Researcher: The target is a thioredoxin family protein from Prochlorococcus: MNSEVLILYSRKGCCLCQTLEKKLSRICLDNLNPSIELTIVDIDSKTVSLDIQMKYTNEVPVIVLDSTRLLKKIELPRVSPRLKEDMLLSWIQKNLNILYKKV

The starting nanobody, numbered sequentially along the chain, is: QVQLQESGGGLVQPGGSLRLSCAASGFTFSDATMRWYRQAPGEEREFVAFILDNGALTNYADSVKGRFTISRDNGKNTLYLQMNSLKPEDTAVYFCVAIEFGSPPSWGQGTQVTVSS

Predicted structure:
């Protein structure tokens, strides 16, 4: 089975990040097509390169698809602060459909 | 110029072990998600394992899970694949693959692994 990953780049003290993390924890990612594993990366962690920290320091939260199927690492559009929790799964699915079609 | 050079392949008996290395240069290794693929003669390339840029997440094809371990040393710009309990069906050319933001994947030249009694 190919492993598809969504990476949420996040930061402590970021209200938008905390809100998105909570929404993501409450939705069923197993319903996505393809099946996707979520991992959260604190950009201020020592394991994160300075290049990534600089890239996202004023951009978090950022969702990135790291796809084995596509062999690509691609940002999703920035999440609207007004996107409601009940629309988050469908919003993610819509963006995945676009990215997988462009292959 | 991106360069990926695999090494550590060879001939080994069933049940044996090998450790593959992939030396990387020409890009920021610590920003790339790294993968191993393999290709047997007459077959398509097959996913083997991946490791996230910071090493925090690894995943494996079902056929190798529990036998193979992917790792990386960002200080040495090197990717590894420890292969244990090798089987004849593991015979293939093994490629390391680097995935950078917005770029096509970069492939190594491959290293031959042959498992035969």
């Amino acid at each position: 089975m190919n492993s598809e990953v969504l990476i949420l780049y996040s930061r402590k003290g970021c209200c938008l990040c905390q809100t998105l993390e909570k929404k993501l924890s409450r939705i069923c990612l197993d319903n996505l097509n393809p099946s996707i594993e979520l991992t959260i990366v604190d950009i201020d962690s020592k394991t994160v390169s300075l290049d990534i920290q600089m890239k996202y320091t004023n951009e978090v939260p950022v969702i990135v698809l790291d796809s084995t199927r596509l062999l690509k690492k691609i940002e999703l559009p920035r999440v609207s602060p007004r996107l409601k929790e009940d629309m988050l799964l469908s919003w993610i699915q819509k963006n995945l459909n676009i990215l997988y079609k462009k292959v | 110029q991106v360069q990926l050079q695999e090494s550590g392949g060879g001939l080994v008996q069933p049940g044996g072990s090998l450790r593959l290395s992939c030396a990387a240069s020409g890009f920021t290794f610590s920003d790339a998600t790294m993968r191993w693929y393999r290709q047997a003669p007459g077959e398509e390339r097959e996913f083997v394992a991946f490791i996230l840029d910071n090493g925090a997440l690894t995943n494996y094809a079902d056929s190798v899970k529990g036998r193979f371990t992917i790792s990386r040393d960002n200080g040495k710009n090197t990717l590894y694949l420890q292969m244990n309990s090798l089987k004849p069906e593991d015979t293939a050319v093994y490629f390391c693959v680097a995935i950078e933001f917005g770029s096509p994947p970069s492939w190594g030249q491959g290293t031959q692994v042959t498992v035969s009694s």

Modeller: All structures and binding outcomes here are computed, not measured.

Researcher: Is binding lost with Phe101Leu in the nanobody's CDR3?

Modeller: No, it is predicted to improve. Phenylalanine packs against the target's Lys55, Tyr56, Val64 and Lys73. Leucine trades Tyr56 for Ile74 and keeps the rest, so a branched aliphatic side chain may fit this patch better than a ring. This mutant becomes the reference.

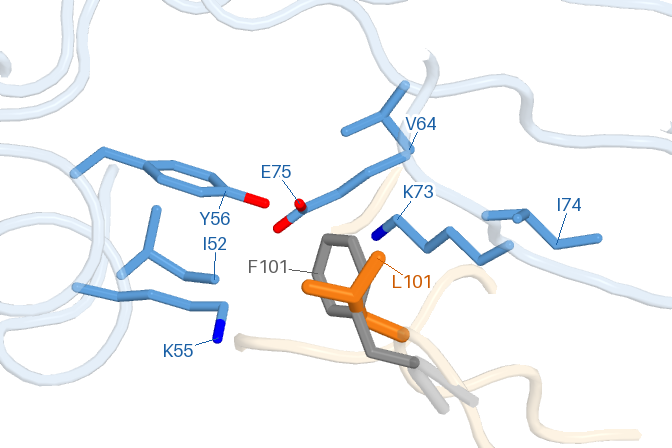
Phe101Leu near the target's Lys55, Val64, Lys73 and Ile74, with the old side chain gray, the new one orange and target residues blue. Each close-up shows one of several predicted models, with close polar atoms joined by dashes; only those that persist from model to model count as bonds in the text.

Researcher: Would Glu100Tyr with Leu101Tyr, both in CDR3, be a gain or a loss?

Modeller: A large predicted loss. Position 100 only grazes the target's Lys73 either way. Tyr101 hydrogen-bonds to the target's Tyr56 but leaves Ile74, and the backbone hydrogen bond from the binder's Gly102 to Lys73 disappears. The added bulk may displace the loop. Leu101 stays.

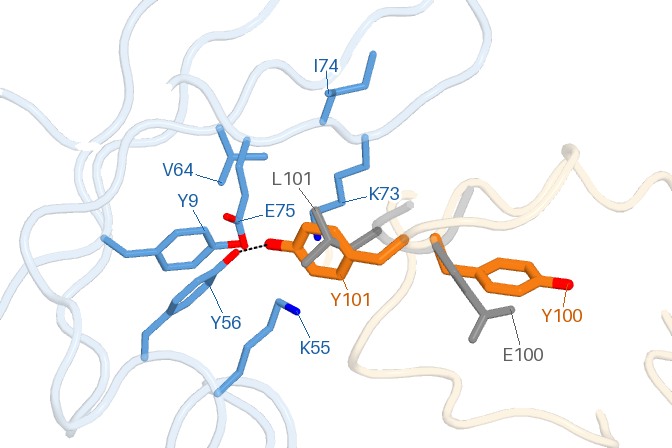
Glu100Tyr and Leu101Tyr near the target's Tyr56, Lys73 and Ile74.

Researcher: If CDR2 carried Leu52Val, would binding get stronger?

Modeller: No, it is expected to weaken. Leucine rests on Ile7 in a target strand. In this mutant the shorter valine loses that hydrophobic contact and only brushes the target's Asp66. The reference stands.

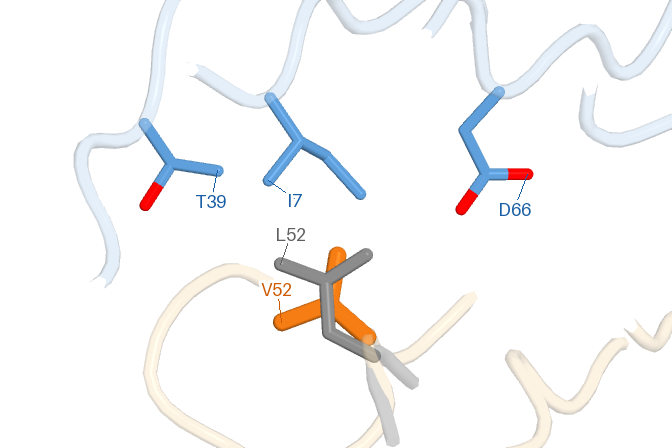
Leu52Val near the target's Ile7 and Asp66.

Researcher: Judge Val97Ile in CDR3: does binding drop?

Modeller: No, it holds steady in the prediction. Neither side chain makes a lasting contact with the target, so the extra carbon probably has little to act on. Val97 stays.

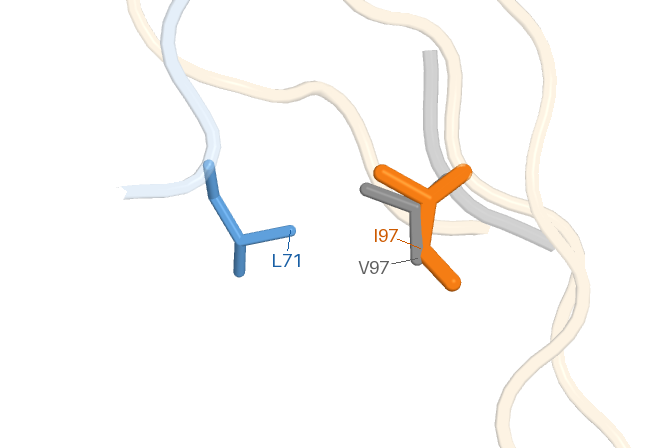
Val97Ile near the target's Leu71.

Researcher: I only have budget for improvements. Does Thr33Lys in CDR1 qualify?

Modeller: It doesn't; predicted binding falls sharply. Threonine hydrogen-bonds to the target's Asp66 and Lys73, whereas the lysine mutant has no reliable bound arrangement. Lysine could pair with Asp66 in principle, but it may be too long here and be repelled by Lys73. The change is dropped.

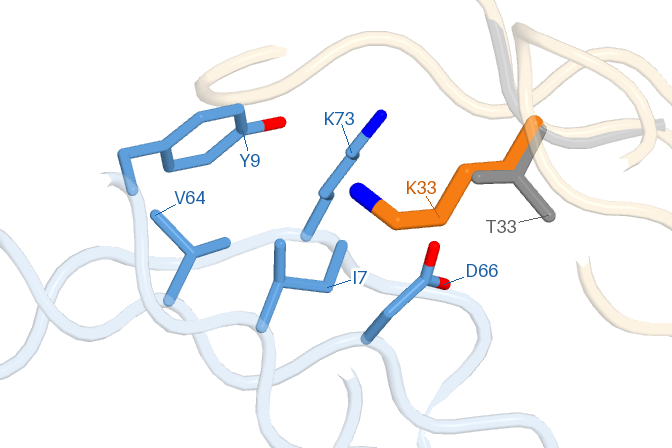
Thr33Lys laid onto the earlier design's pose, near the target's Asp66 and Lys73.

Researcher: Is binding lost with Arg35His in CDR1 plus Leu57Asn in CDR2?

Modeller: Yes, it is predicted to decline steeply, so neither is kept. Arg35 forms a salt bridge with the target's Asp66 and a hydrogen bond with Thr68, while Leu57 lies across the target's Val5, Glu37 and Thr39. The mutant cannot be placed with confidence. Histidine is shorter and mostly neutral, and asparagine is polar, so either could be responsible.

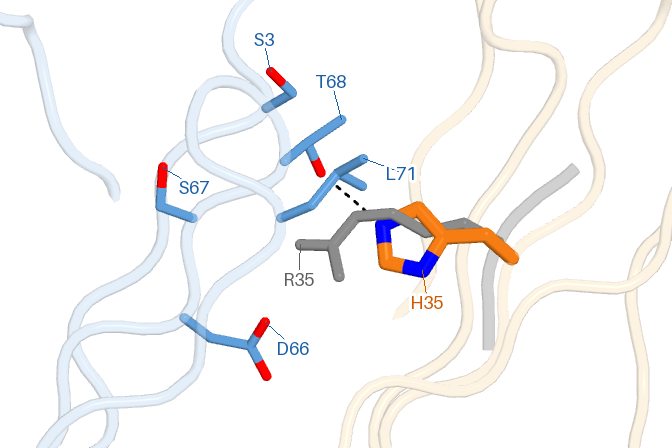
Arg35His near the target's Asp66 and Thr68.

Researcher: Would Asp31Gln in CDR1 with Ile99Trp in CDR3 be a gain or a loss?

Modeller: A heavy modelled loss, and both are discarded. Asp31 hydrogen-bonds to the target's Ser49, and Ile99 nestles against the target's Leu71, Lys72 and Lys73. The new contacts are too uncertain to describe. Tryptophan may crowd that strand, though its effect cannot be separated from glutamine's.

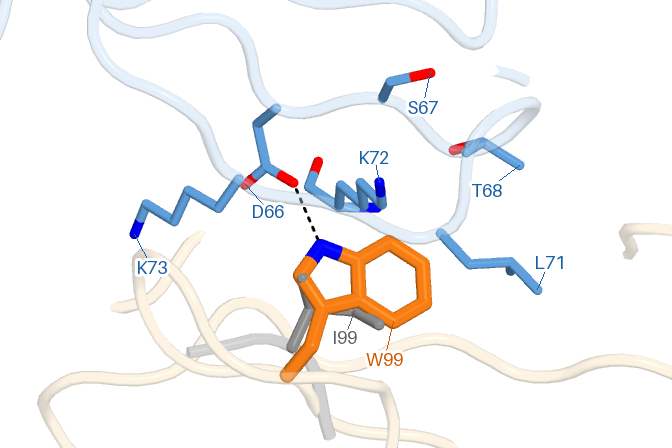
Ile99Trp near the target's Leu71, Lys72 and Lys73.

Researcher: If the binder carried Thr33Asp, would binding get stronger?

Modeller: Yes, it is predicted to strengthen. Threonine's hydrogen bonds give way to a salt bridge with the target's Lys73, which may offset the like charge of nearby Asp66. The binder's Asn59 also gains a hydrogen bond to the target's Glu37, although some packing elsewhere is lost. This is the new reference.

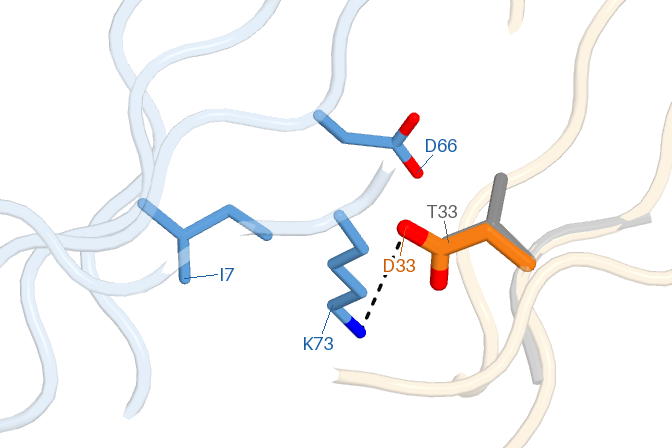
Thr33Asp near the target's Asp66 and Lys73.

Researcher: Judge Asp31Gln and Arg35His together with Asn54Leu in CDR2: does binding drop?

Modeller: Yes, the computed drop is large. The old side chains hydrogen-bond to the target's Ser49, pair with Asp66 and touch Thr47, respectively, and the mutant has no dependable docking. Losing arginine's salt bridge is a plausible cause, but it isn't isolated. The reference is unchanged.

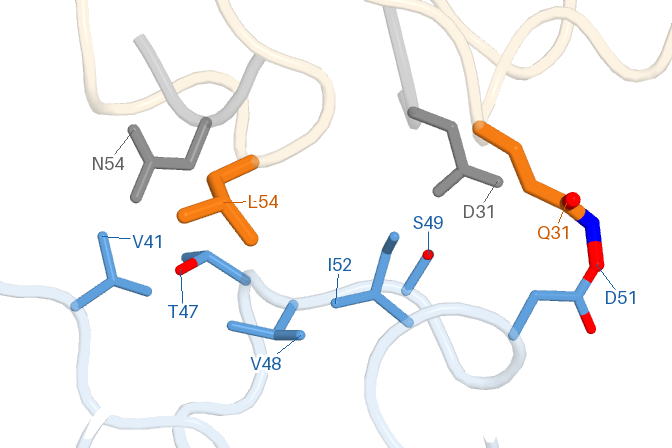
Asp31Gln and Asn54Leu near the target's Thr47, Ser49 and Asp51.

Researcher: Does Leu52His with Pro105Tyr in CDR3 qualify as an improvement?

Modeller: It doesn't; expected binding goes far down, and the binder's position becomes uncertain. Leu52 and Pro105 cover the target's Ile7 and Leu71. Larger, more polar rings may fit poorly against these aliphatic side chains. Neither change is kept.

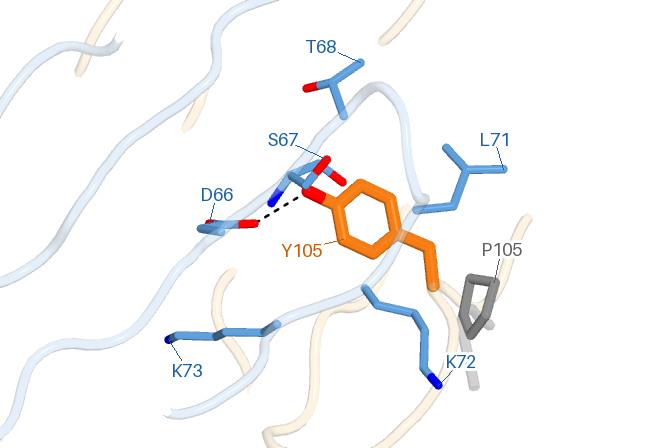
Pro105Tyr near the target's Leu71.

Researcher: Is binding lost with Asp31Thr plus Gly102Asn in CDR3?

Modeller: No, the prediction is a gain. Thr31 gives up the hydrogen bond to the target's Ser49 but removes a negative charge beside Asp51, packs on Ile52 and adds a backbone hydrogen bond to Lys73. Asn102 keeps glycine's backbone bond to Lys73 and might stiffen the loop. Either could help, and both enter the reference.

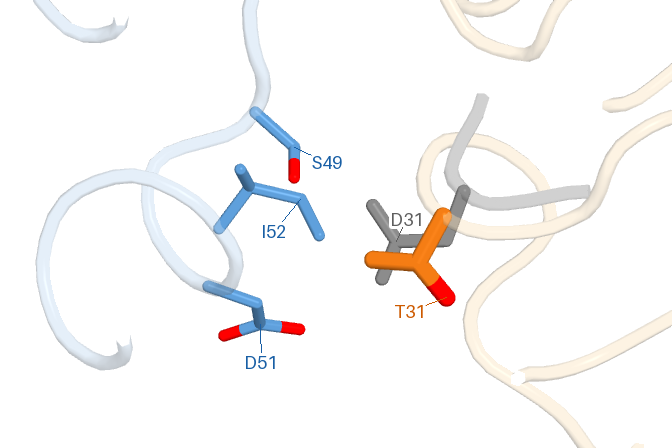
Asp31Thr near the target's Ser49, Asp51 and Ile52.

Researcher: Would Asp33Ser be a gain or a loss?

Modeller: Neither one, as modelled. Serine surrenders the salt bridge to the target's Lys73 but replaces the like-charge encounter with Asp66 with a hydrogen bond. The effects may roughly cancel. Asp33 stays in the reference.

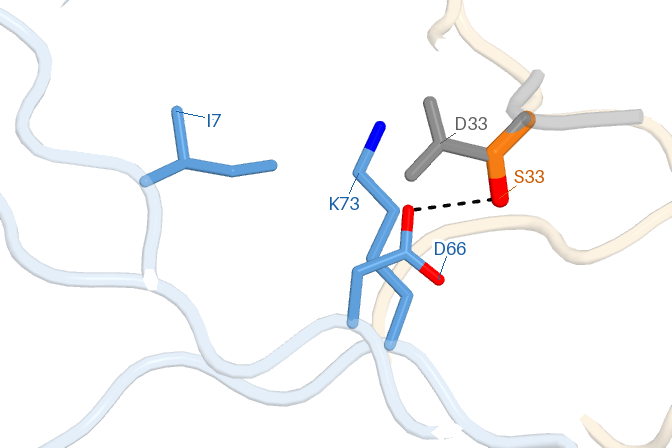
Asp33Ser near the target's Asp66 and Lys73.

Researcher: With Arg35Gln and the CDR2 changes Phe50Asp and Asn59Phe, would binding get stronger?

Modeller: No, it is predicted to weaken greatly, with no trustworthy complex. Arg35 pairs with the target's Asp66, Phe50 packs on Val5 and Asp66, and Asn59 hydrogen-bonds to Glu37. Removing a positive charge and adding a negative one near Asp66 is probably unfavorable, and Phe59 cannot make asparagine's bond. All are rejected.

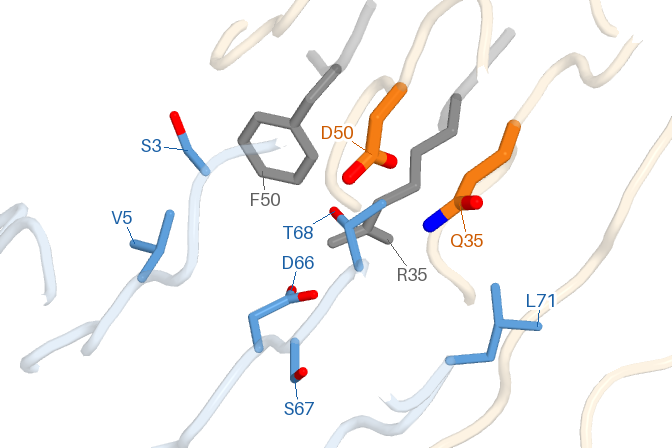
Arg35Gln and Phe50Asp near the target's Val5, Asp66 and Thr68.

Researcher: Judge Thr31Asp, Asp33Ser and Leu52Val together: does binding drop?

Modeller: No, predicted binding climbs. Asp31 regains the hydrogen bond to the target's Ser49, despite nearby Asp51, and retains the Ile52 and Lys73 contacts. Ser33 swaps the Lys73 salt bridge for a hydrogen bond to Asp66, and this time Val52 reaches the target's Ile7. Serine alone was neutral and valine alone was unfavorable in an earlier reference, so the benefit may depend on context, though the contacts don't settle why. This mutant becomes the reference.

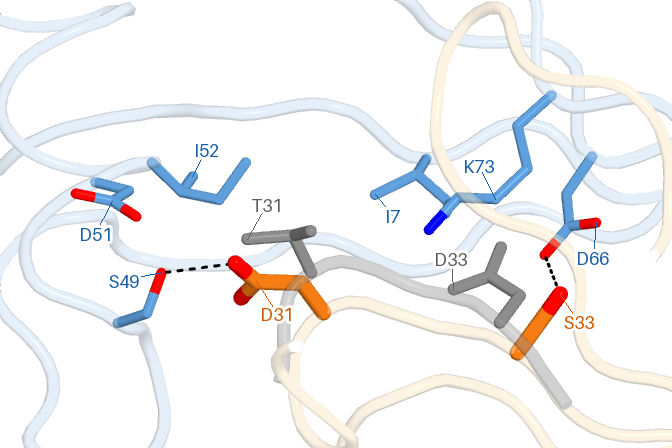
Thr31Asp and Asp33Ser near the target's Ser49, Asp66 and Lys73.

Researcher: Does Ser33Asn earn a place in my budget?

Modeller: It doesn't; computed binding goes down markedly. Asparagine keeps the hydrogen bond to the target's Asp66 and packs against it, but the binder's Phe50 loses Asp66 and Val52 loses Ile7. It may nudge CDR2 away, although size alone is no explanation, since the similarly sized aspartate was tolerated. Ser33 stays.

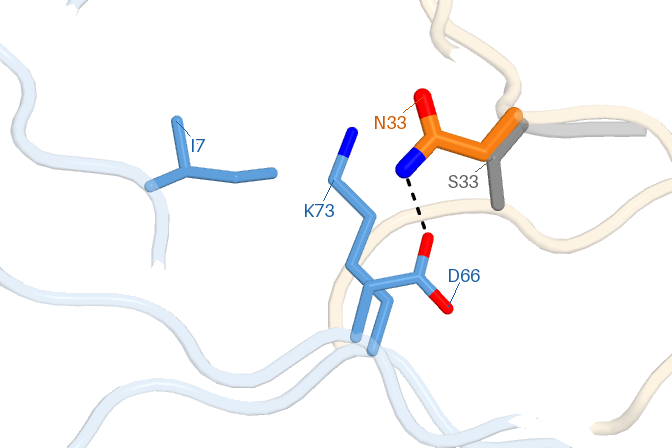
Ser33Asn near the target's Ile7 and Asp66.

Researcher: Is binding lost with Leu101Pro and Asn102Leu?

Modeller: Yes, it is expected to decline. Pro101 keeps the target's Lys73 but loses Lys55 and Val64. Leu102 merely skims Lys55, and the backbone hydrogen bond to Lys73 is gone. Proline's short reach and rigid backbone could explain both losses, but leucine may contribute. The reference stands.

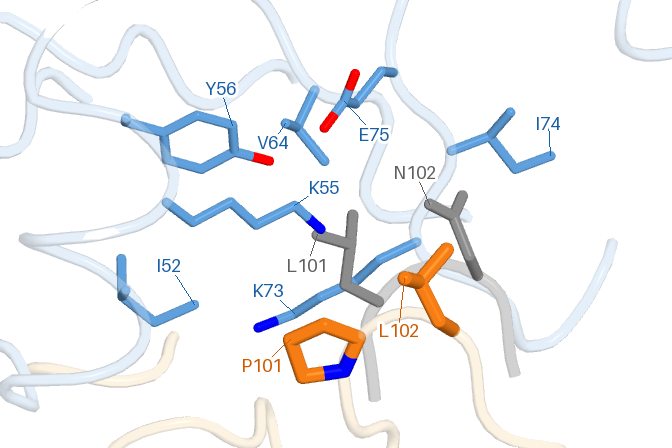
Leu101Pro and Asn102Leu near the target's Lys55, Val64 and Lys73.

Researcher: Which design is best overall, and what does this target want?

Modeller: The best carries Thr33Ser, Leu52Val, Phe101Leu and Gly102Asn relative to the start. It has a confidently modelled interface and is predicted to bind far better: QVQLQESGGGLVQPGGSLRLSCAASGFTFSDASMRWYRQAPGEEREFVAFIVDNGALTNYADSVKGRFTISRDNGKNTLYLQMNSLKPEDTAVYFCVAIELNSPPSWGQGTQVTVSS

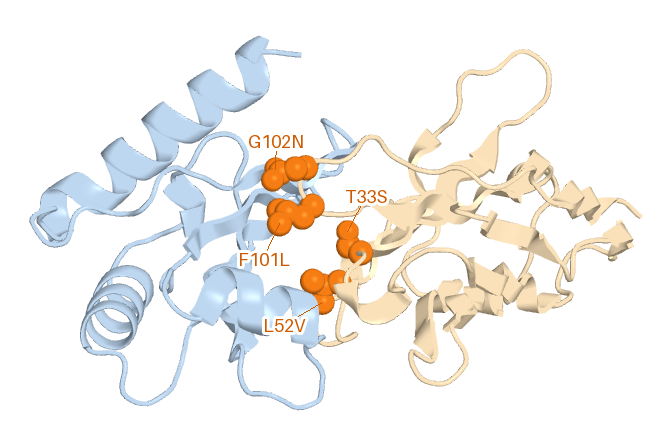
The final complex, with the target pale blue, the binder pale orange and side chains that differ from the start as orange spheres.

Modeller: The predictions favor a binder built around the target's Asp66 and Lys73. Asp66 takes a salt bridge from Arg35 and a hydrogen bond from Ser33. Lys73 takes a salt bridge from Asp53 and hydrogen bonds involving the backbone at binder positions 31 and 102. At the edges, the binder's Asp31 and Asn59 hydrogen-bond to Ser49 and Glu37.

Around these, the predictions favor hydrophobic side chains of suitable size: Leu101 against the target's Lys55 and Val64, Ile99 and Pro105 against Leu71, and Phe50 against Val5. Position 52 needs an aliphatic residue that reaches the target's Ile7, with valine sufficing only in some settings.

They disfavor lysine or asparagine at binder position 33 and prefer leucine to phenylalanine at 101. Replacing Arg35, putting large rings at 52, 99, 100, 101 or 105, and putting proline at 101 also look best avoided, though those changes appear only in combinations.